# Substitutions in a minibinder against peptide deformylase

The target is peptide deformylase from Alphaproteobacteria, an enzyme that removes the formyl group from newly made proteins. The site spans loops and strands, bordered by helices.

Target sequence: MSKLQMKLCGDLVLREKCAPITEITPEILSTMDEMIGMMRDQSGVGLAAPQVGMLQRFLVMMNPDTEQVFKMINPKIISRSADTSTMEEGCLSVLGPDNLPVYANVTRPASVVVEWTDENGAPQGAEMSGLPARIVQHETDHLDGILFIDYLTPVRREMVMRKVRKHKA

Starting minibinder, 69 residues: DELLEKYKRARKQIERIHERNRERLSKEEKEKLERFRKEFEEAFNSGDPERFEEIRKEFREFKKKFLLY

Here is the predicted structure of the unmutated complex.
Amino acid sequence: MSKLQMKLCGDLVLREKCAPITEITPEILSTMDEMIGMMRDQSGVGLAAPQVGMLQRFLVMMNPDTEQVFKMINPKIISRSADTSTMEEGCLSVLGPDNLPVYANVTRPASVVVEWTDENGAPQGAEMSGLPARIVQHETDHLDGILFIDYLTPVRREMVMRKVRKHKA
Amino acid sequence: DELLEKYKRARKQIERIHERNRERLSKEEKEKLERFRKEFEEAFNSGDPERFEEIRKEFREFKKKFLLY
């Protein structure tokens, strides 16, 4: 059983900028393994460190097409396509009444180039498109205190926040 | 053994999608979830990992509308 607790919208930790990792510690590695467990248990495709209360720049994600799991330390999006894609997003940290996730349409670059350090300390990079591109942008935003609701129009954000304010854990 | 763990995971995923999306699932999507539940159970009970994997691939495409990022 995971010892981690999911942080929810309203918790200030979700609005903080995470610190870069200069040393890959056993705690970071153990936390990433626990996060993968939480991600699988919750049928999610991504989870970032601040969602479990850690203000360090790491995340886990899964490519929904291949089911490949990524452990990303110090991920950085180094380029973004000019073309965009609009899709519904939901987040385990953004819940409305009855613990139901709130979904909303978000427009993002359709593809990105991302670089990161893997769990073994090796440099990695990839060009991602489609769902993997959206997932990695969503998760890296968390590392900068950005939630998907920040991209919504004022009217849509207020509709979402109305539901969030009614949340009862 | 390995098939059992995959089956438990698939059941949990179906239950979570239904629970989390009960206010936004269409009648057709609810029926499809029930069909997946039954098909996974039948493949598991018959000990058919190839059939199980076929169902899992179809379910993976269905799940894309309900992803949590």

At the start, the binder's first helix lay beside target Asp41 and Gln42, the following loop reached target Leu100, and the third helix faced target Pro64, Asp65 and Glu67. The binder's tail, Leu67, Leu68 and Tyr69, ran between target Val45, Gly90 and His138.

All structures and binding effects here are computational predictions, with no experimental measurements behind them. Each variant was built on, and compared with, the best design so far.

## R20N, R56A and L68K

Predicted affinity fell sharply. Asn20 lost arginine's hydrogen bonds to target Gln42, and Ala56 lost the salt bridge to target Glu67. Lys68 bonded to the backbone of target Gln42 but gave up packing on Gly90, Cys91 and Tyr103. Any of these losses could have contributed, and the starting design was kept.

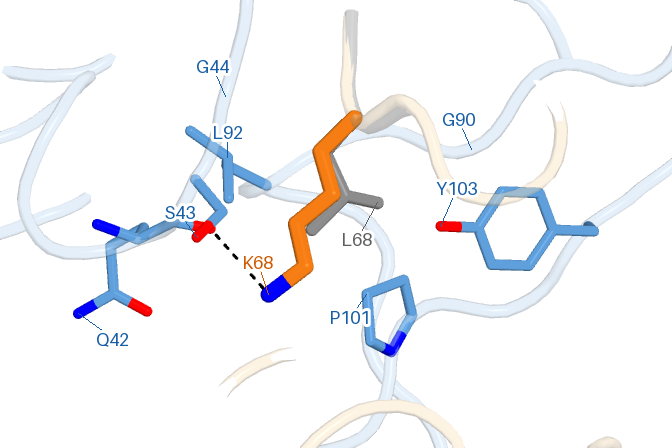
L68K, with the old side chain gray, the new one orange, and target residues including Gln42, Leu92 and Pro101 blue. The close-ups each come from a single predicted structure, whose polar contacts are dashed; only those that persist from model to model count as bonds in the text.

## R22H, L68T and Y69D

This variant was far less likely to bind, by the model. It could not be placed reliably on the target, so its contacts are unknown. The substitutions removed Arg22, which had paired with target Asp98, and made two well-packed tail residues smaller and more polar, plausibly weakening the tail's hold.

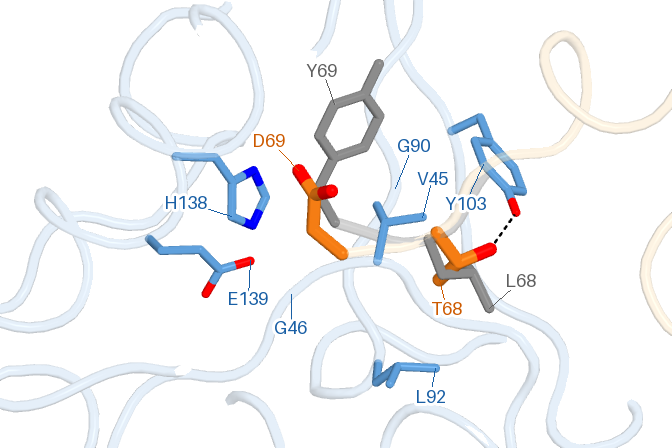
Y69D and L68T with target Val45, Gly90, Tyr103 and His138.

## E19A, N21L and R56W

Together these were computed to be unfavorable. In the first helix, Ala19 remained peripheral and Leu21 gained packing on target Tyr103. Trp56 still touched and hydrogen-bonded to target Glu67, but a neutral ring cannot form a salt bridge, which may have outweighed the gain.

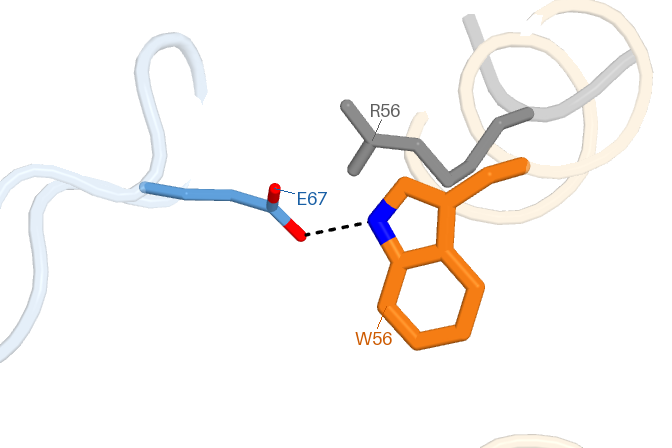
R56W beside target Glu67.

## E23K, F66V and L68Q

The model showed a large drop in affinity. Lys23 turned a likely repulsion from target Asp98 into a salt bridge, although binder Arg22 lost its own bridge there. Val66 lost the backbone hydrogen bond to target Tyr103, and polar Gln68 bonded to that tyrosine but no longer packed on Gly90 or Cys91. An attractive new charge pair did not rescue the combination.

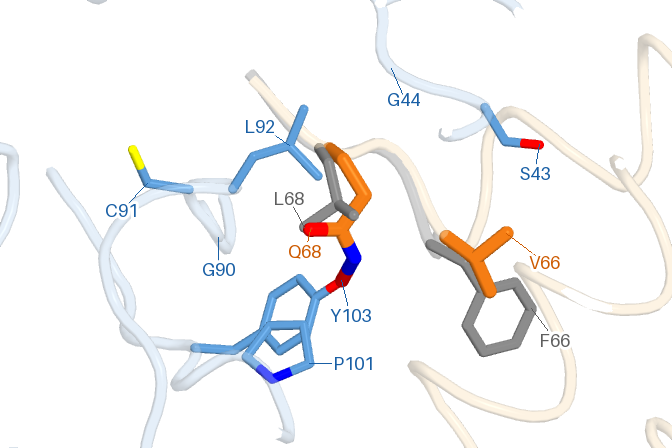
L68Q and F66V with target Gly90, Cys91, Leu92 and Tyr103.

## R9Y

Predicted affinity rose. Arg9, in the first helix, had made no lasting contact, whereas tyrosine packed on target Arg40. An aromatic ring can lie against an arginine side chain without charge repulsion, which probably helped. R9Y was carried forward.

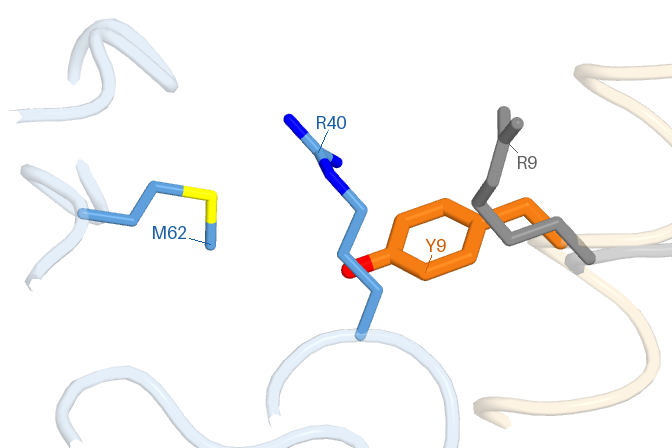
R9Y near target Arg40 and Met62.

## L67W

Tryptophan here was computed to be unfavorable. Binder Leu67 had packed on target Val45, Pro64 and Leu131. The larger ring missed Leu131, and binder Arg60 lost packing on target Pro64 and Asp65. This nonpolar patch seems to reward fit more than bulk.

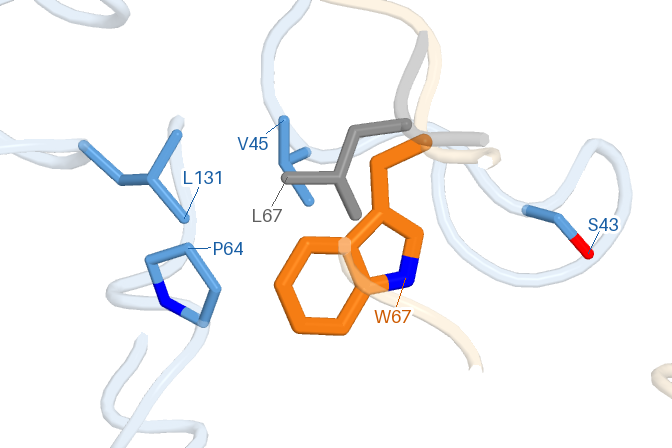
L67W with target Val45, Pro64 and Leu131.

## E23D, R24N and L67V

Binding became much less likely, by the model. The shorter loop residues Asp23 and Asn24 lost touch with the target, giving up packing on Leu100 and Tyr103 and a salt bridge to Glu88. Val67 reached only target Val45. With loop and tail both retreating, the cost cannot be assigned to either.

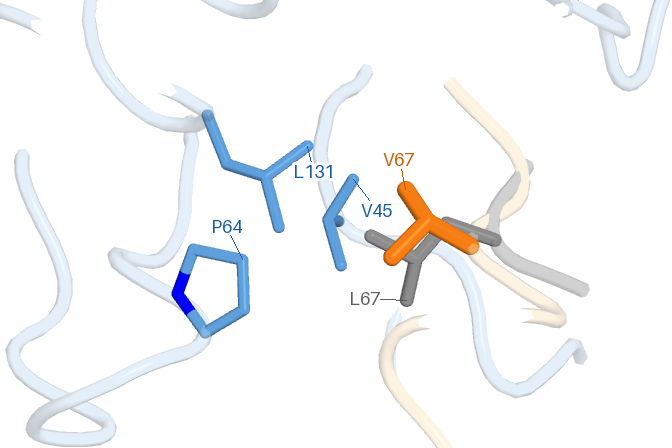
L67V with target Val45, Pro64 and Leu131.

## L68I

Predicted affinity stayed about level. Isoleucine kept leucine's backbone hydrogen bond with target Val45 and its packing on Gly90, Cys91, Leu92, Pro101 and Tyr103. The pocket apparently accepts either branching of a hydrocarbon this size. Leucine was retained.

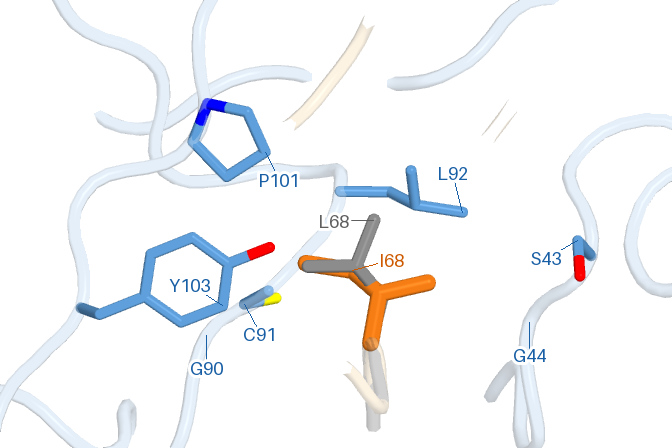
L68I among target Gly90, Cys91, Leu92, Pro101 and Tyr103.

## E31K, R60Y and Y69L

The combination was computed to be favorable. Position 31, in the second helix, had no stable target contact before or after. Tyr60 gave up arginine's hydrogen bond to the backbone of target Asp65 but extended its packing from Pro64 and Asp65 to Leu131. Leu69 lost contact with target Ile135 and a backbone bond to His138, while still packing on Glu89, Arg134 and His138.

Wider nonpolar coverage by Tyr60 is a plausible explanation, though no substitution was isolated. All three were carried forward.

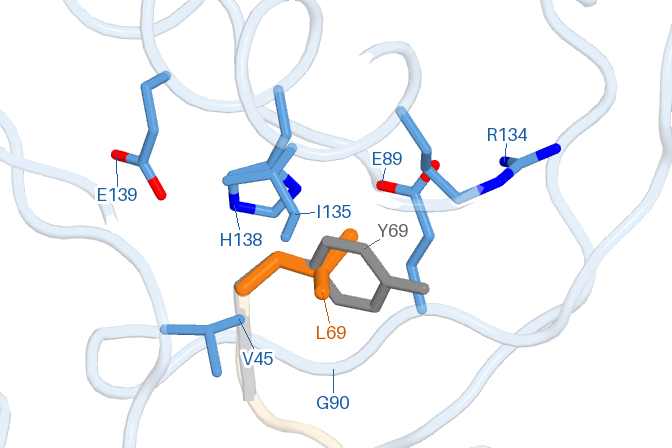
Y69L with target Glu89, Gly90, Arg134, Ile135 and His138.

## R16K

This substitution was computed to be roughly neutral. Lys16 preserved the first helix's packing on target Gln42 and Ser43 but lost arginine's salt bridge and hydrogen bond to Asp41. Those polar links therefore seem dispensable, perhaps because water competes for them. Arginine stayed.

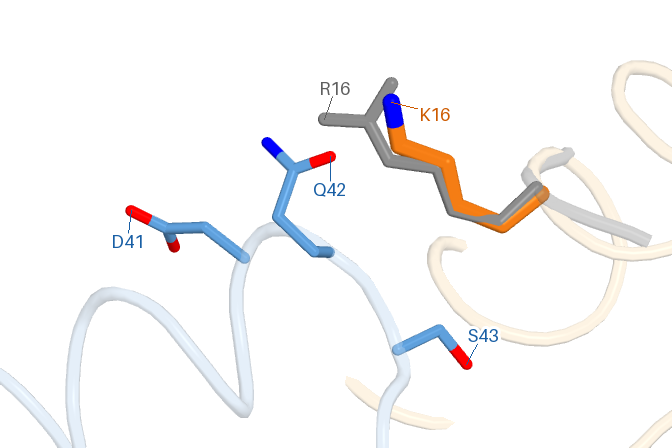
R16K beside target Asp41, Gln42 and Ser43.

## F66L

Leucine lowered predicted affinity. Phe66, ending the third helix, had hydrogen-bonded through its backbone to target Tyr103, which Leu66 only grazed. That bond also disappeared with L68I at no evident cost, so the contacts do not fully explain the result. The ring may help position the tail.

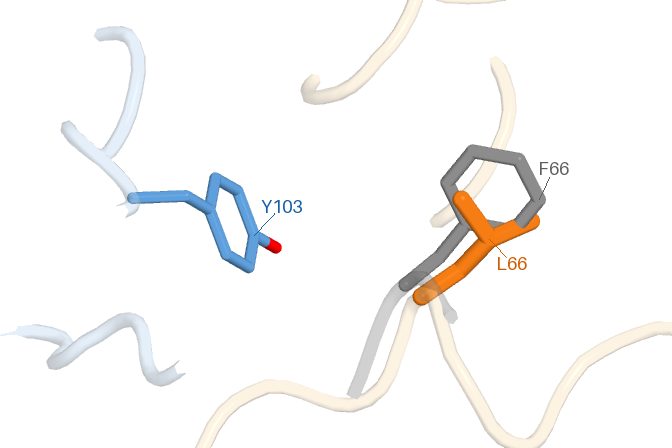
F66L near target Tyr103.

## R16L, R22L and K63R

The variant was less likely to bind, by the model. Leu16 kept its packing but lost the bonds to target Asp41, and Leu22 left target Leu100. Arg63 gained a hydrogen bond to the backbone of target Pro64. Since R16K had shed the same bonds harmlessly, likelier causes include the loop's withdrawal and the accompanying loss of binder Arg56's salt bridge to target Glu67.

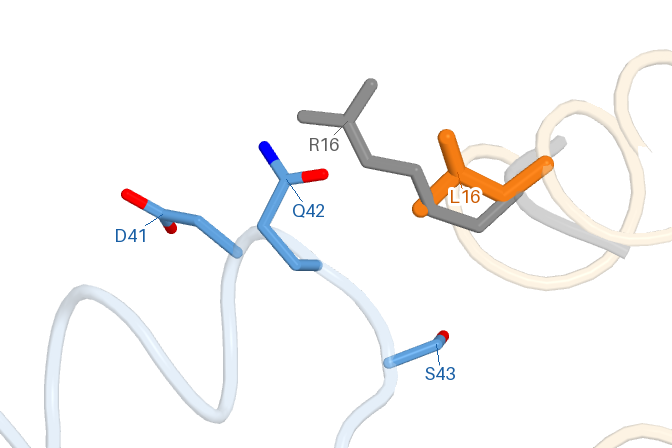
R16L beside target Asp41, Gln42 and Ser43.

## K12N, R20K and E23L

Here predicted affinity went up. Asn12 traded a salt bridge with target Asp41 for hydrogen bonds to the backbone of Arg40 and Asp41. Lys20 made fewer contacts than arginine but still bonded to target Gln42 and packed on Pro101. Leu23 kept the packing on target Leu100 while removing a negative charge near Asp98. That relief may have helped, though the three effects cannot be separated. All were carried forward.

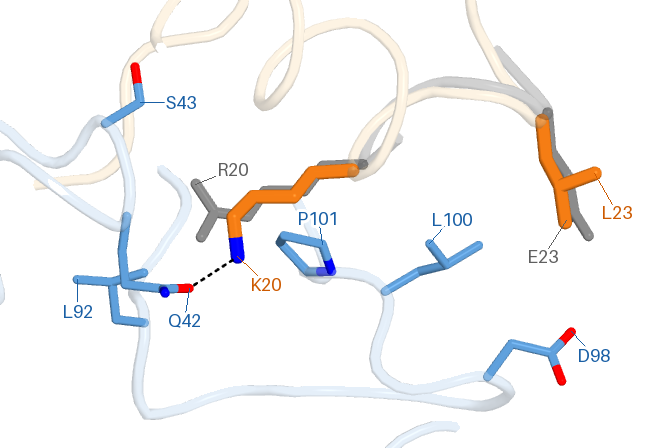
R20K and E23L with target Gln42, Asp98, Leu100 and Pro101.

## Q13M, L68D and L69F

This set was computed to be strongly unfavorable. Met13, in the first helix, gained packing on target Ser43, and Phe69 added target Ile135. Asp68 bonded to target Tyr103 but lost Gly90 and Cys91. Placing a carboxylate in a largely nonpolar pocket costs hydration, making L68D the leading suspect.

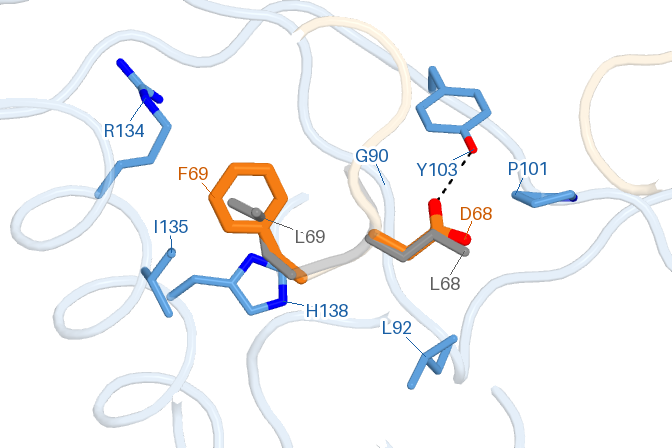
L69F and L68D with target Gly90, Leu92, Tyr103, Ile135 and His138.

## R56L, K63G and F66Y

Modelled affinity dropped steeply. Leu56 lost arginine's bonds to target Asp65 and Glu67. Position 63 had little contact to lose, but glycine tends to destabilize helices. Tyr66 preserved the backbone bond to target Tyr103. Farther away, binder Tyr9 lost its packing on target Arg40 and Glu67, suggesting a wider shift.

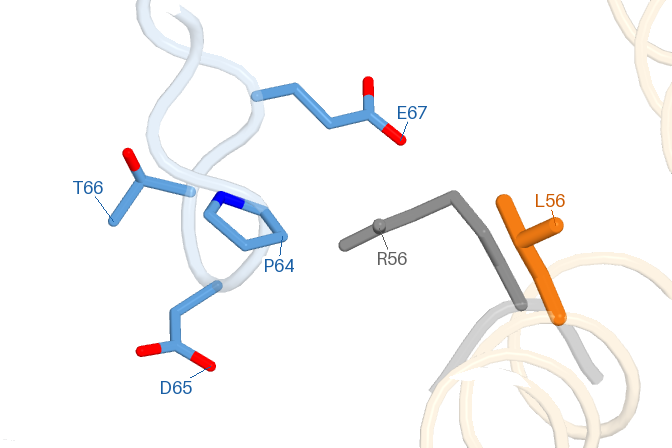
R56L near target Pro64, Asp65, Thr66 and Glu67.

## N12Q, Y60G and L69N

The model judged binding far less likely. Gln12 packed on target Asp41 without asparagine's hydrogen bonds. Gly60 abandoned target Pro64, Asp65 and Leu131. Asn69 added a backbone bond with target Leu92 but lost packing on Glu89 and Arg134. One new hydrogen bond apparently could not offset losses in three regions.

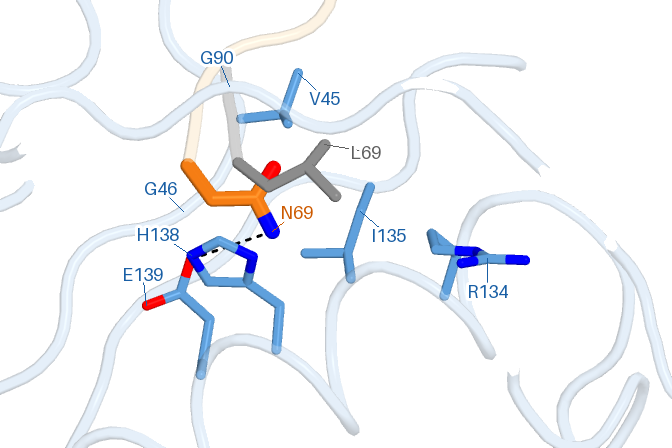
L69N with target Gly90, Arg134 and His138.

## R22K, Y60L and L67V

These substitutions reduced predicted affinity. Lys22 still packed on target Leu100. Leu60 left tyrosine's patch for target Glu67, and Val67 retained target Val45 and Leu131 but missed Pro64. Both smaller side chains thus lost target Pro64, a plausible source of the decline.

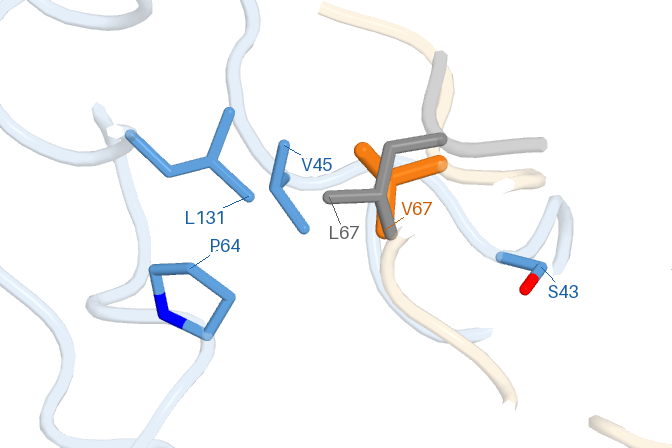
L67V with target Ser43, Val45, Pro64 and Leu131.

## N21E, Y60N and K63M

The computed effect was heavily unfavorable. Glu21 gained a hydrogen bond and packing with target Tyr103, while Met63 only brushed target Ser43. Asn60 bonded to target Glu67 but surrendered tyrosine's packing. As in the other variants replacing Tyr60, losing the ring probably contributed.

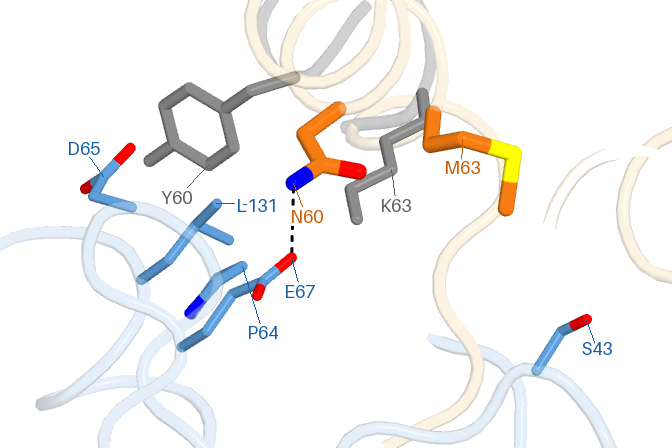
Y60N and K63M with target Ser43, Pro64, Asp65, Glu67 and Leu131.

## The resulting design

The best design overall carried R9Y, K12N, R20K, E23L, E31K, R60Y and Y69L. Its predicted affinity was far above the starting design's, and its interface was modelled with confidence.

Final sequence: DELLEKYKYARNQIERIHEKNRLRLSKEEKKKLERFRKEFEEAFNSGDPERFEEIRKEFYEFKKKFLLL

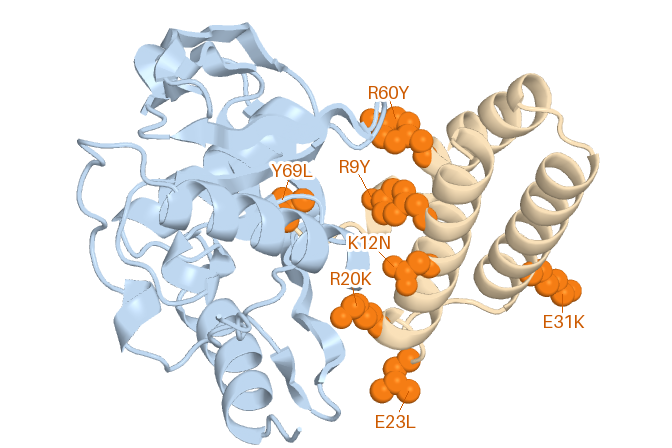
The final complex, with the target pale blue, the binder pale orange, and side chains that differ from the start as orange spheres.

## What this target wants from a binder

The predictions favor a hydrophobic tail whose backbone bonds to target Val45 and Gly90. Binder position 67 suited leucine, and position 68 leucine or isoleucine, with phenylalanine before them at 66. Leu69 served against target Glu89, Arg134 and His138.

Around the tail, they favor Tyr9 against target Arg40, the clearest single gain. Evidence from combined substitutions supports Tyr60 over target Pro64 and Leu131, Arg56 paired with target Glu67, Asn12 bonding to the target backbone, and uncharged Leu23 on target Leu100. Binder Arg24 bridged to target Glu88, Lys20 bonded to target Gln42, and position 16 accepted arginine or lysine.

The computed results argue against tryptophan at binder position 67 and leucine at 66. Less directly, they discourage polar or charged residues at 68, valine at 67, small side chains at 60, and removing the positive charge at 56. New hydrogen bonds repeatedly failed to rescue variants that had given up nonpolar packing.